# Side-chain substitutions in a minibinder against an HK97 gp10 family phage protein

Target sequence: MSAQTRRLQKRLKAIPRAVKQAVVPALMTSGNELADRMRTLAPEDTGALKDSITVTPPGGTTPPYSQPGGSRTAGETQVLVTAGNDDVRYPHLVEYGTEEAAAQPYFWPAYRLTKKRAANRIKRAVRKAVRGAK

Starting binder sequence: MSKEEKIELAKIYAEEFAKRLERAKEISKGEGSLNELVATLLQMYAIIQATPDVLGYKARLMKEFEEFLAEPDED

The predicted pose of the binder on its target:
Amino acid sequence: MSAQTRRLQKRLKAIPRAVKQAVVPALMTSGNELADRMRTLAPEDTGALKDSITVTPPGGTTPPYSQPGGSRTAGETQVLVTAGNDDVRYPHLVEYGTEEAAAQPYFWPAYRLTKKRAANRIKRAVRKAVRGAK
Amino acid sequence: MSKEEKIELAKIYAEEFAKRLERAKEISKGEGSLNELVATLLQMYAIIQATPDVLGYKARLMKEFEEFLAEPDED
């Protein structure tokens, strides 16, 4: 592999910071919309569950026991929307149900309802950033 | 870099861009995650930036990218 090819691969790995930063507001707006829809769809008698719904900005760490995926840290161009914490360890059981209780989905239906607006918002944010970077 | 090397590299990057454009269209139709969409769009821009400016390859990729970004997601 030539030295010039290695230099080009290094540039290929370098995602422009201005574009990375420009997408974050769109991701935060989209995450807040998802979280608001989740709160609307969550069962009425689950105030602690509703209170555990969290939007984690880039670089932040989701609450312990949060779902989906357990506690994890958001990347620099990632926003995470979760349910659950130390005191509310049952978001999965509400979403999917148990042998004793029927499912009352709130997370994935909210995601499906908000996905297109979020995708459009993300595309507009990227387009604006690349036009401004020129 | 020689002109021939620039052309060969530009062809490679155009192919890598096309794969990611196809994936971004799939995600816009409801497949995959929005976090993947973000990553894919950022990679596409990085490819354009790295593409040698030869035979109009860079400008053509940028035009395709901007056209995709301007399209609304519709069912």

The target is an HK97 gp10 family phage protein, possibly a single domain of it, and the binder has 75 residues. Every structure and ranking here comes from computation, with no affinity measured.

The site is mostly helical. It combines hydrophobic target residues, including L12, V19, I122, V126 and V130, with basic ones such as K115, K123 and R127. The starting binder meets it through helix 2, helix 3 and nearby loops. Each round alters the best design so far, called the template, and is compared with it.

## Round 1: V to N at position 38, L to W at 69, D to Y at 75

With these substitutions, computed binding goes down sharply. In the template, binder V38 rests on target I122, binder L69 lies against target K123, V126 and R127, and binder D75 grazes target K116.

The variant cannot be placed reliably, so its contacts are unknown. A polar amide at 38 or a bulky indole at 69 could disturb hydrophobic packing, but neither is tested alone. The template stays.

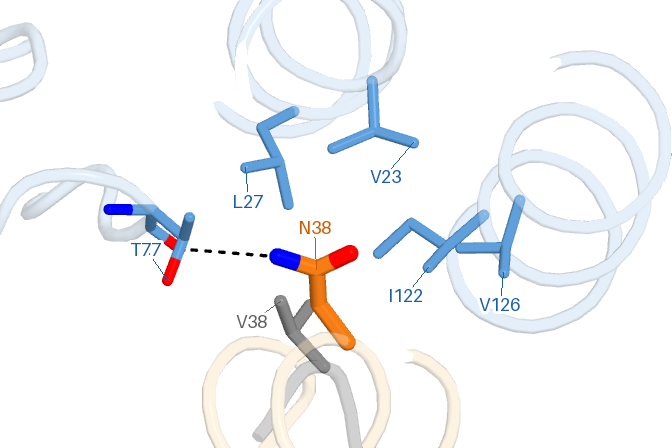
V to N at binder position 38, with the old side chain gray, the new one orange, and target V23, L27, T77, I122 and V126 blue. Each close-up shows one of several predicted models, with close polar atoms joined by dashes; the discussion ignores those that don't recur across predictions.

## Round 2: M to V at position 1, E to Y at 71, P to T at 72

Predicted binding is essentially unchanged, and the set is not kept. Binder position 1 has no consistent target contact, and 72 only brushes target N120 in either form. Position 71 keeps its backbone hydrogen bond to target K123, a kind of bond that different side chains can support.

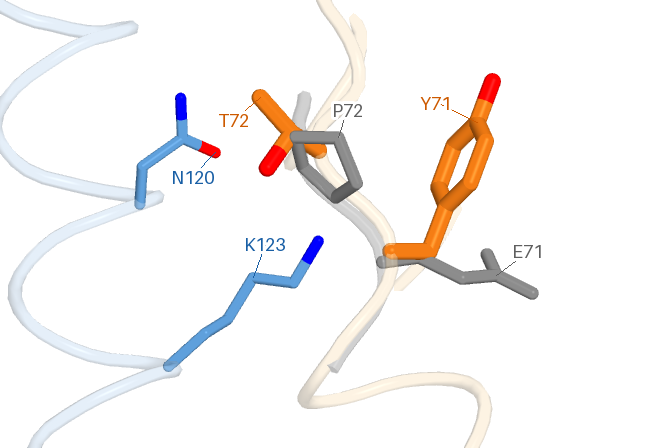
E to Y at position 71 and P to T at 72, beside target N120 and K123.

## Round 3: L to I at position 34, V to T at 38, Q to R at 49

The modelled interface improves. Binder I34 retains leucine's contacts with target K115 and A119, gives up Y111, and adds A118 and I122. Binder T38 meets target L27, where valine met I122. Binder R49 lies against target P16, whereas glutamine only grazed R11.

New hydrogen bonds link the backbones of binder I27 and G32 to target K115 and Y111, respectively, and binder N35 to the backbone of target V79. The changes at 34 and 38 alter branching and polarity at similar size, which may seat helix 2 better. Credit belongs to the set, and all three enter the template.

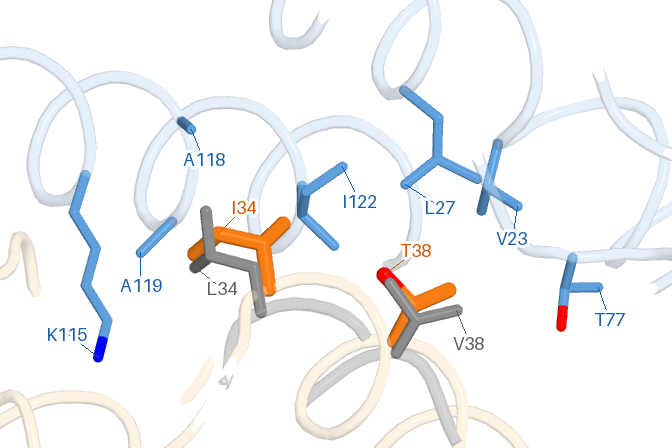
L to I at position 34 and V to T at 38, with target residues including L27, K115, A118, A119 and I122.

## Round 4: D to W at position 73

Tryptophan here ranks about level with the template. Binder D73 forms a salt bridge with target K123. W73 trades it for packing against target K115, K116 and A119, while keeping the backbone hydrogen bond to target N120. Gain and loss may cancel, and the substitution is not adopted.

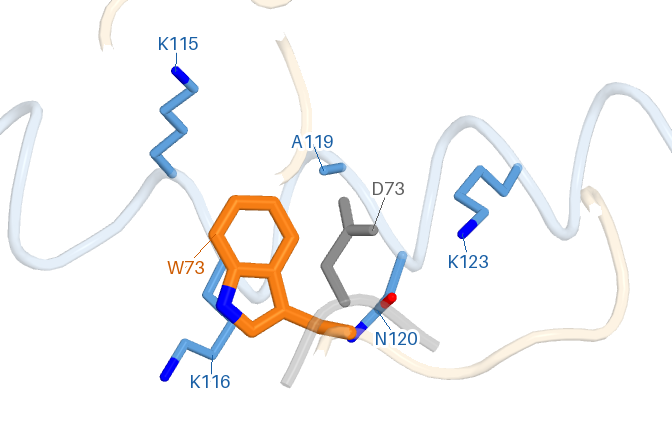
D to W at position 73, among target K115, K116, A119, N120 and K123.

## Round 5: Y to E at position 45, R to K at 49, L to N at 69

This combination is expected to reduce affinity greatly. Binder Y45 spans target P16, V19 and V130, but glutamate reaches only V130. Binder K49 hardly meets target P16, and binder N69 keeps target K123 and R127 but loses V126.

The likely cost is poorer coverage of hydrophobic surface, which charged and polar groups suit badly. New packing and a salt bridge between binder E66 and target R127 do not compensate, and the template stands.

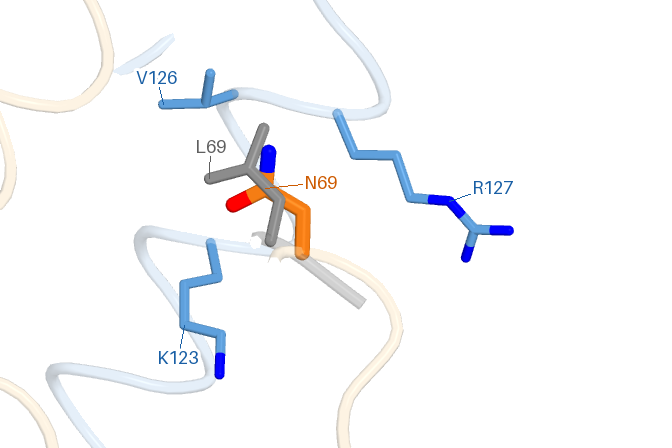
L to N at position 69, facing target K123, V126 and R127.

## Round 6: L to E at position 55

Computed binding holds steady. Neither side chain at this binder loop position engages the target consistently, and a new backbone hydrogen bond from binder E74 to target K116 brings no evident benefit. Leucine remains.

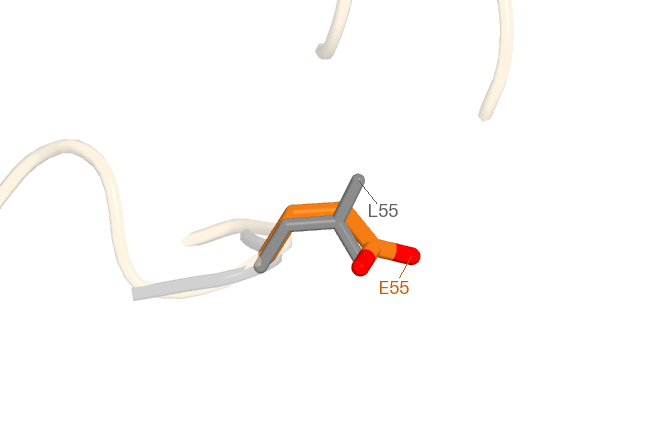
L to E at position 55, with no target residue near enough to draw.

## Round 7: Q to I at position 43

Isoleucine leaves the ranking about where it was. Binder Q43 rests against target L12, while I43 only skims target L12 and I15. Binder E16 also loses contact with target L8. These contacts seem to contribute little, and the template keeps glutamine.

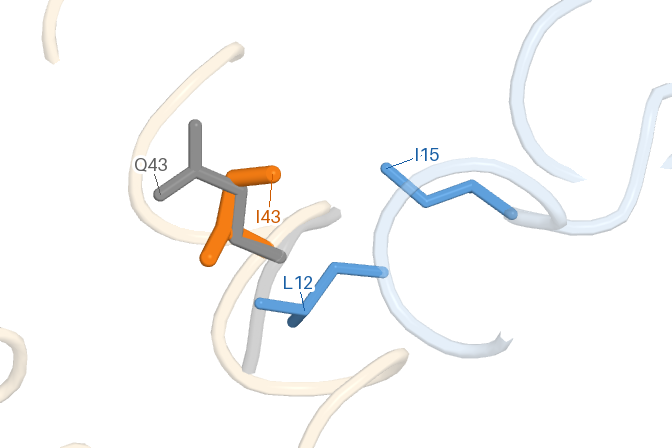
Q to I at position 43, near target L12 and I15.

## Round 8: A to Q at position 70

No real change in affinity is expected. Binder A70 grazes target R127, and the longer glutamine lies against it more fully. Extra contact does not always raise the ranking, and alanine stays.

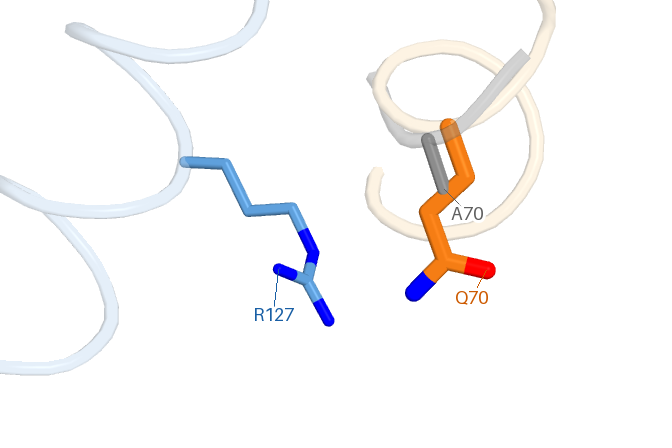
A to Q at position 70, next to target R127.

## Round 9: D to V at position 73

With valine at 73, computed binding goes up. The binder loses its salt bridge to target K123, keeps the backbone hydrogen bond to N120, and now packs against target K116, A119 and N120. Nearby, binder D75 gains a salt bridge with target K116.

This single substitution earns the credit and joins the template. Tryptophan also adds packing here without a gain, so hydrophobicity alone is an incomplete explanation. Compact valine may let the binder's tail settle more favorably.

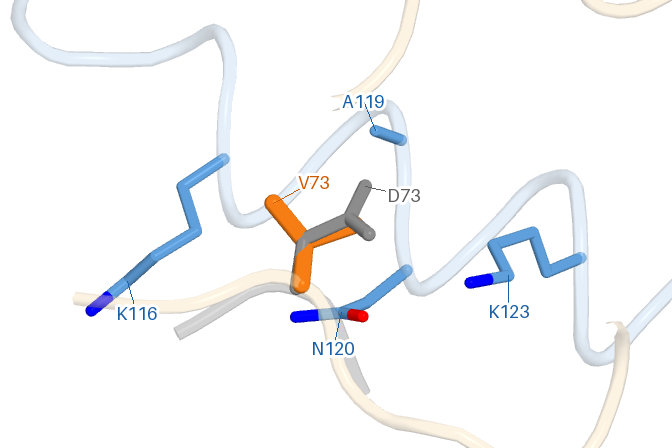
D to V at position 73, with target K116, A119, N120 and K123.

## Round 10: G to W at position 30, I to W at 34, D to T at 75

The variant ranks lower and is set aside. Binder G30 scarcely reaches target K115, whereas W30 forms a backbone hydrogen bond to it and leans on target R112. Binder W34 keeps target A118 and I122, loses A119, and spreads onto L27, S30, G31 and Y111. Binder T75 gives up aspartate's packing and salt bridge with target K116.

The large rings may fit awkwardly despite their reach, or the lost charge pair may dominate. This round cannot separate the two.

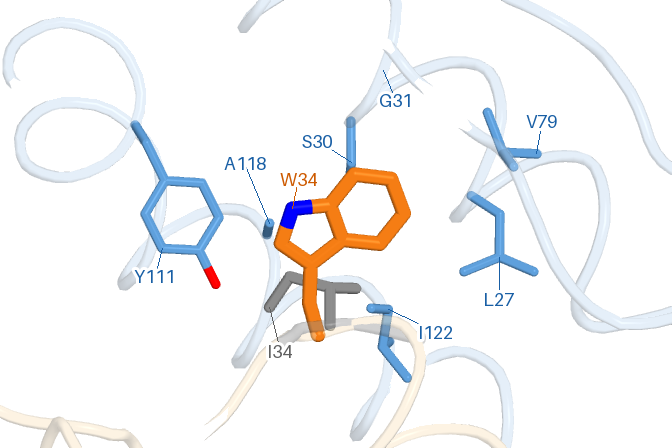
I to W at position 34, amid target L27, S30, G31, V79, Y111, A118 and I122.

## Round 11: E to H at position 71

Histidine makes no appreciable difference to predicted binding. As with tyrosine, the backbone hydrogen bond to target K123 survives. Binder V73 loses its packing on target A119 without apparent cost, so that contact alone probably does not explain valine's advantage. The template retains E71.

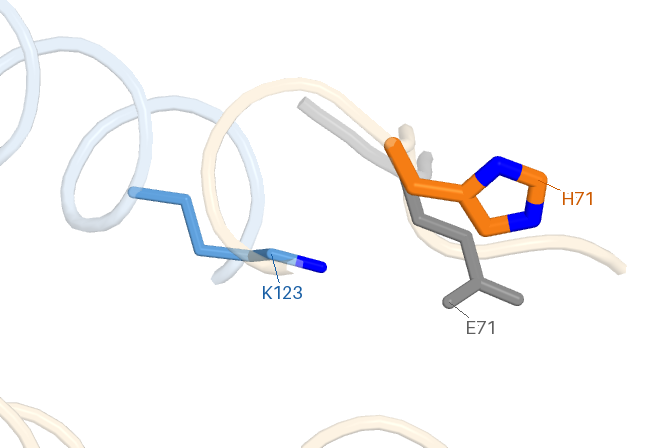
E to H at position 71, beside target K123.

## Round 12: I to L at position 34, N to S at 35, R to Q at 49

Here the modelled interface deteriorates. Binder L34 touches target K115 in place of A118. The shorter binder S35 loses asparagine's hydrogen bond to the target V79 backbone and most of its contact with Q78. Binder Q49 leaves target P16 and only brushes R11.

The backbone bonds from binder I27 and G32 vanish too, and binder Y45 loses target P16. Binder L42 gains target I15, and binder E66 pairs with target K134, but these do not suffice. Helix 2 may be slipping toward its starting arrangement. None of the substitutions is kept.

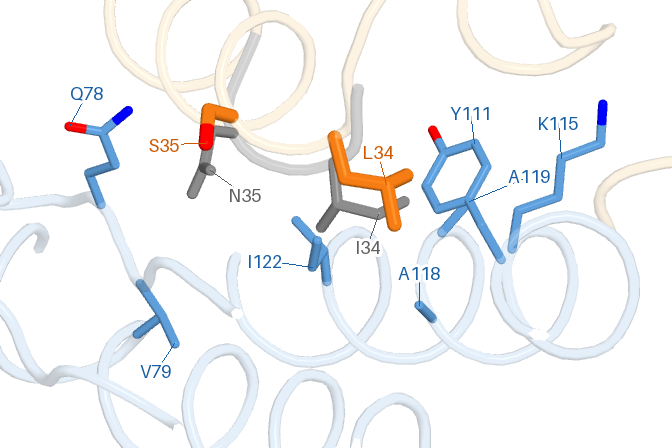
I to L at position 34 and N to S at 35, with target residues including Q78, V79, K115 and A118.

## Round 13: A to S at position 70

Serine ranks alongside alanine and is not carried forward. Its hydroxyl forms a hydrogen bond with target R127 in place of alanine's packing. Together with the glutamine result, this suggests a tolerant position.

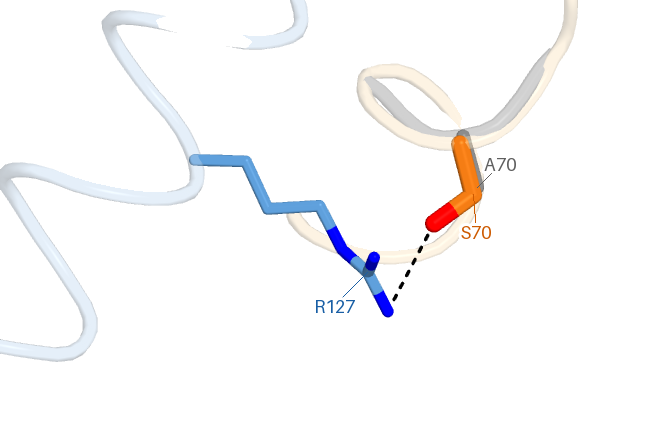
A to S at position 70, near target R127.

## Round 14: A to S at position 14, T to V at 38, V to L at 73

Predicted binding is reduced, so the template is retained. Binder position 14 makes no lasting target contact in either form. Binder V38 keeps target L27 and adds I122, while binder L73 holds target K116 and N120 but loses A119. Target I15 exchanges binder A46 for L42 as its partner. These modest shifts do not clearly explain the decline.

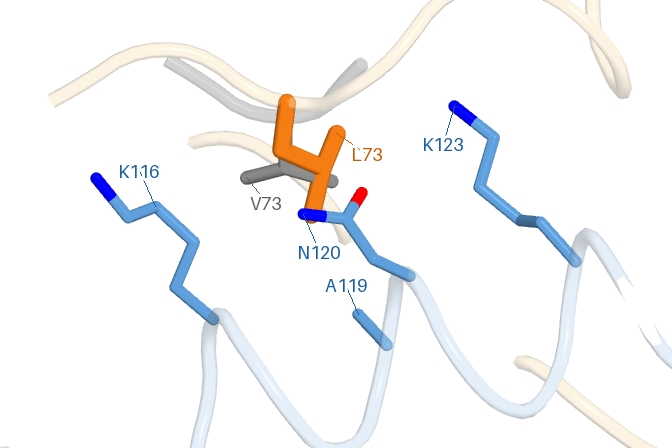
V to L at position 73, against target K116, A119, N120 and K123.

## Round 15: N to L at position 35, A to L at 50, L to I at 69

Computed binding goes down with this set. Binder L35 contacts target L80 in place of Q78, and its side chain cannot hydrogen bond to target V79. Binder L50 meets target R11, as alanine does. Binder I69 keeps target R127 but loses K123 and V126.

Elsewhere, binder I34 trades target A118 for Y111, and binder L42 gains target V126. Binder I27 loses its bond to target K115, and binder Y45 leaves target P16. The missing amide at 35 and the altered branching at 69 are both plausible causes, and the variant is dropped.

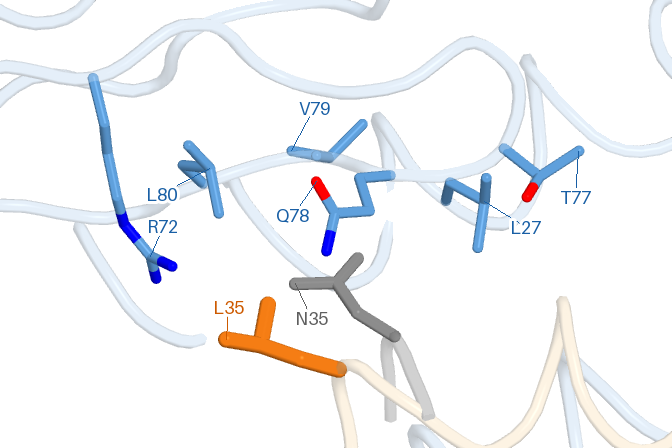
N to L at position 35, with target L27, R72, T77, Q78, V79 and L80.

## Round 16: E to H at position 16

The modelled interface is about as good as before. Both binder side chains rest on target L8, a contact that needs no negative charge. An added backbone hydrogen bond from binder I34 to target Y111 brings no clear gain, and glutamate stays.

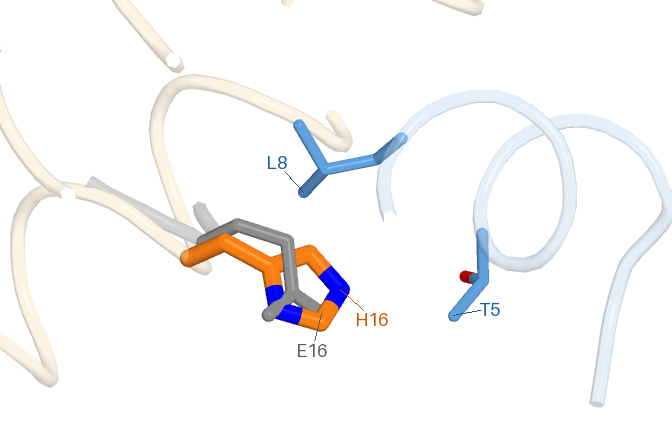
E to H at position 16, beside target T5 and L8.

## Round 17: E to D at position 16, F to R at 65, F to Y at 68

This variant ranks far lower and is discarded. In the template, binder E16 touches target L8, binder F65 covers target V126, and binder F68 meets target K123 through packing and a backbone hydrogen bond.

No trustworthy model of the new complex emerges. Putting charged arginine against a hydrophobic valine is the most obvious suspect, although the other substitutions may contribute.

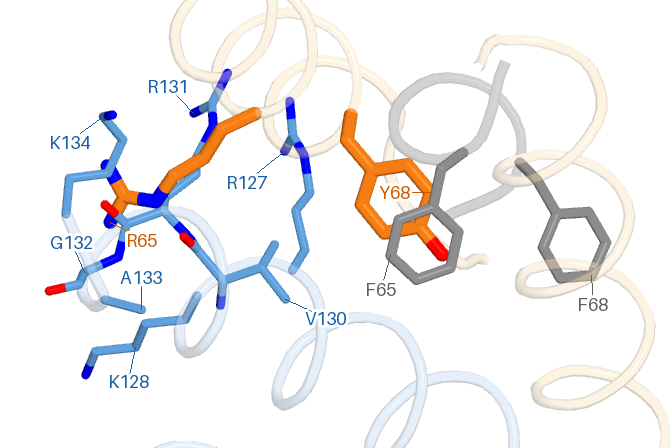
F to R at position 65 and F to Y at 68, overlaid on the template's pose near target R127, V130, R131 and K134.

## The highest-ranked design

The round 9 template is the overall best, ranking far above the start. It carries L to I at position 34, V to T at 38, Q to R at 49 and D to V at 73.

Final binder sequence: MSKEEKIELAKIYAEEFAKRLERAKEISKGEGSINELTATLLQMYAIIRATPDVLGYKARLMKEFEEFLAEPVED

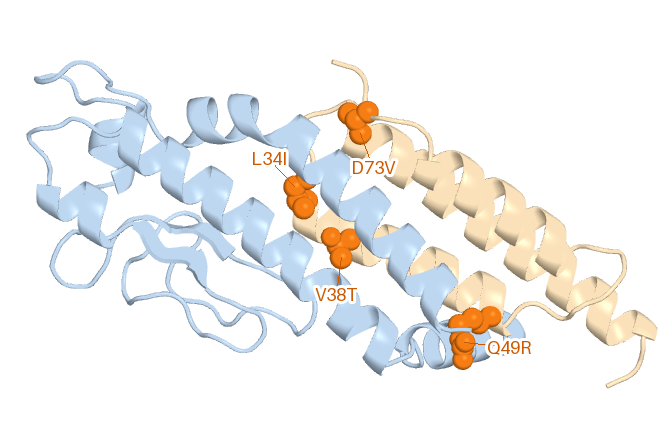
The whole final complex, with the target pale blue, the binder pale orange, and side chains that differ from the start as orange spheres.

## What this target wants from a binder

On helix 2, the predictions favor binder I34 against target A118, A119 and I122, binder T38 beside target L27, and binder R49 over target P16, as a set. They also favor an amide at binder position 35 for the target V79 backbone, and an aromatic ring at 45 across target P16, V19 and V130.

On helix 3, the favored designs keep hydrophobic binder F65, F68 and L69 against the target's K123, V126 and R127 patch. In the tail, they place a compact valine at 73 near target K116 and N120, with binder D75 paired to that lysine. Only valine's benefit is isolated, and the other preferences are inferred from grouped substitutions.

The predictions argue against charge at binder positions 45 and 65, bulky rings at 30 and 34, and replacing N35 or L69. Binder positions 43, 55, 70 and 71 tolerate the substitutions tried, but offer no predicted gain.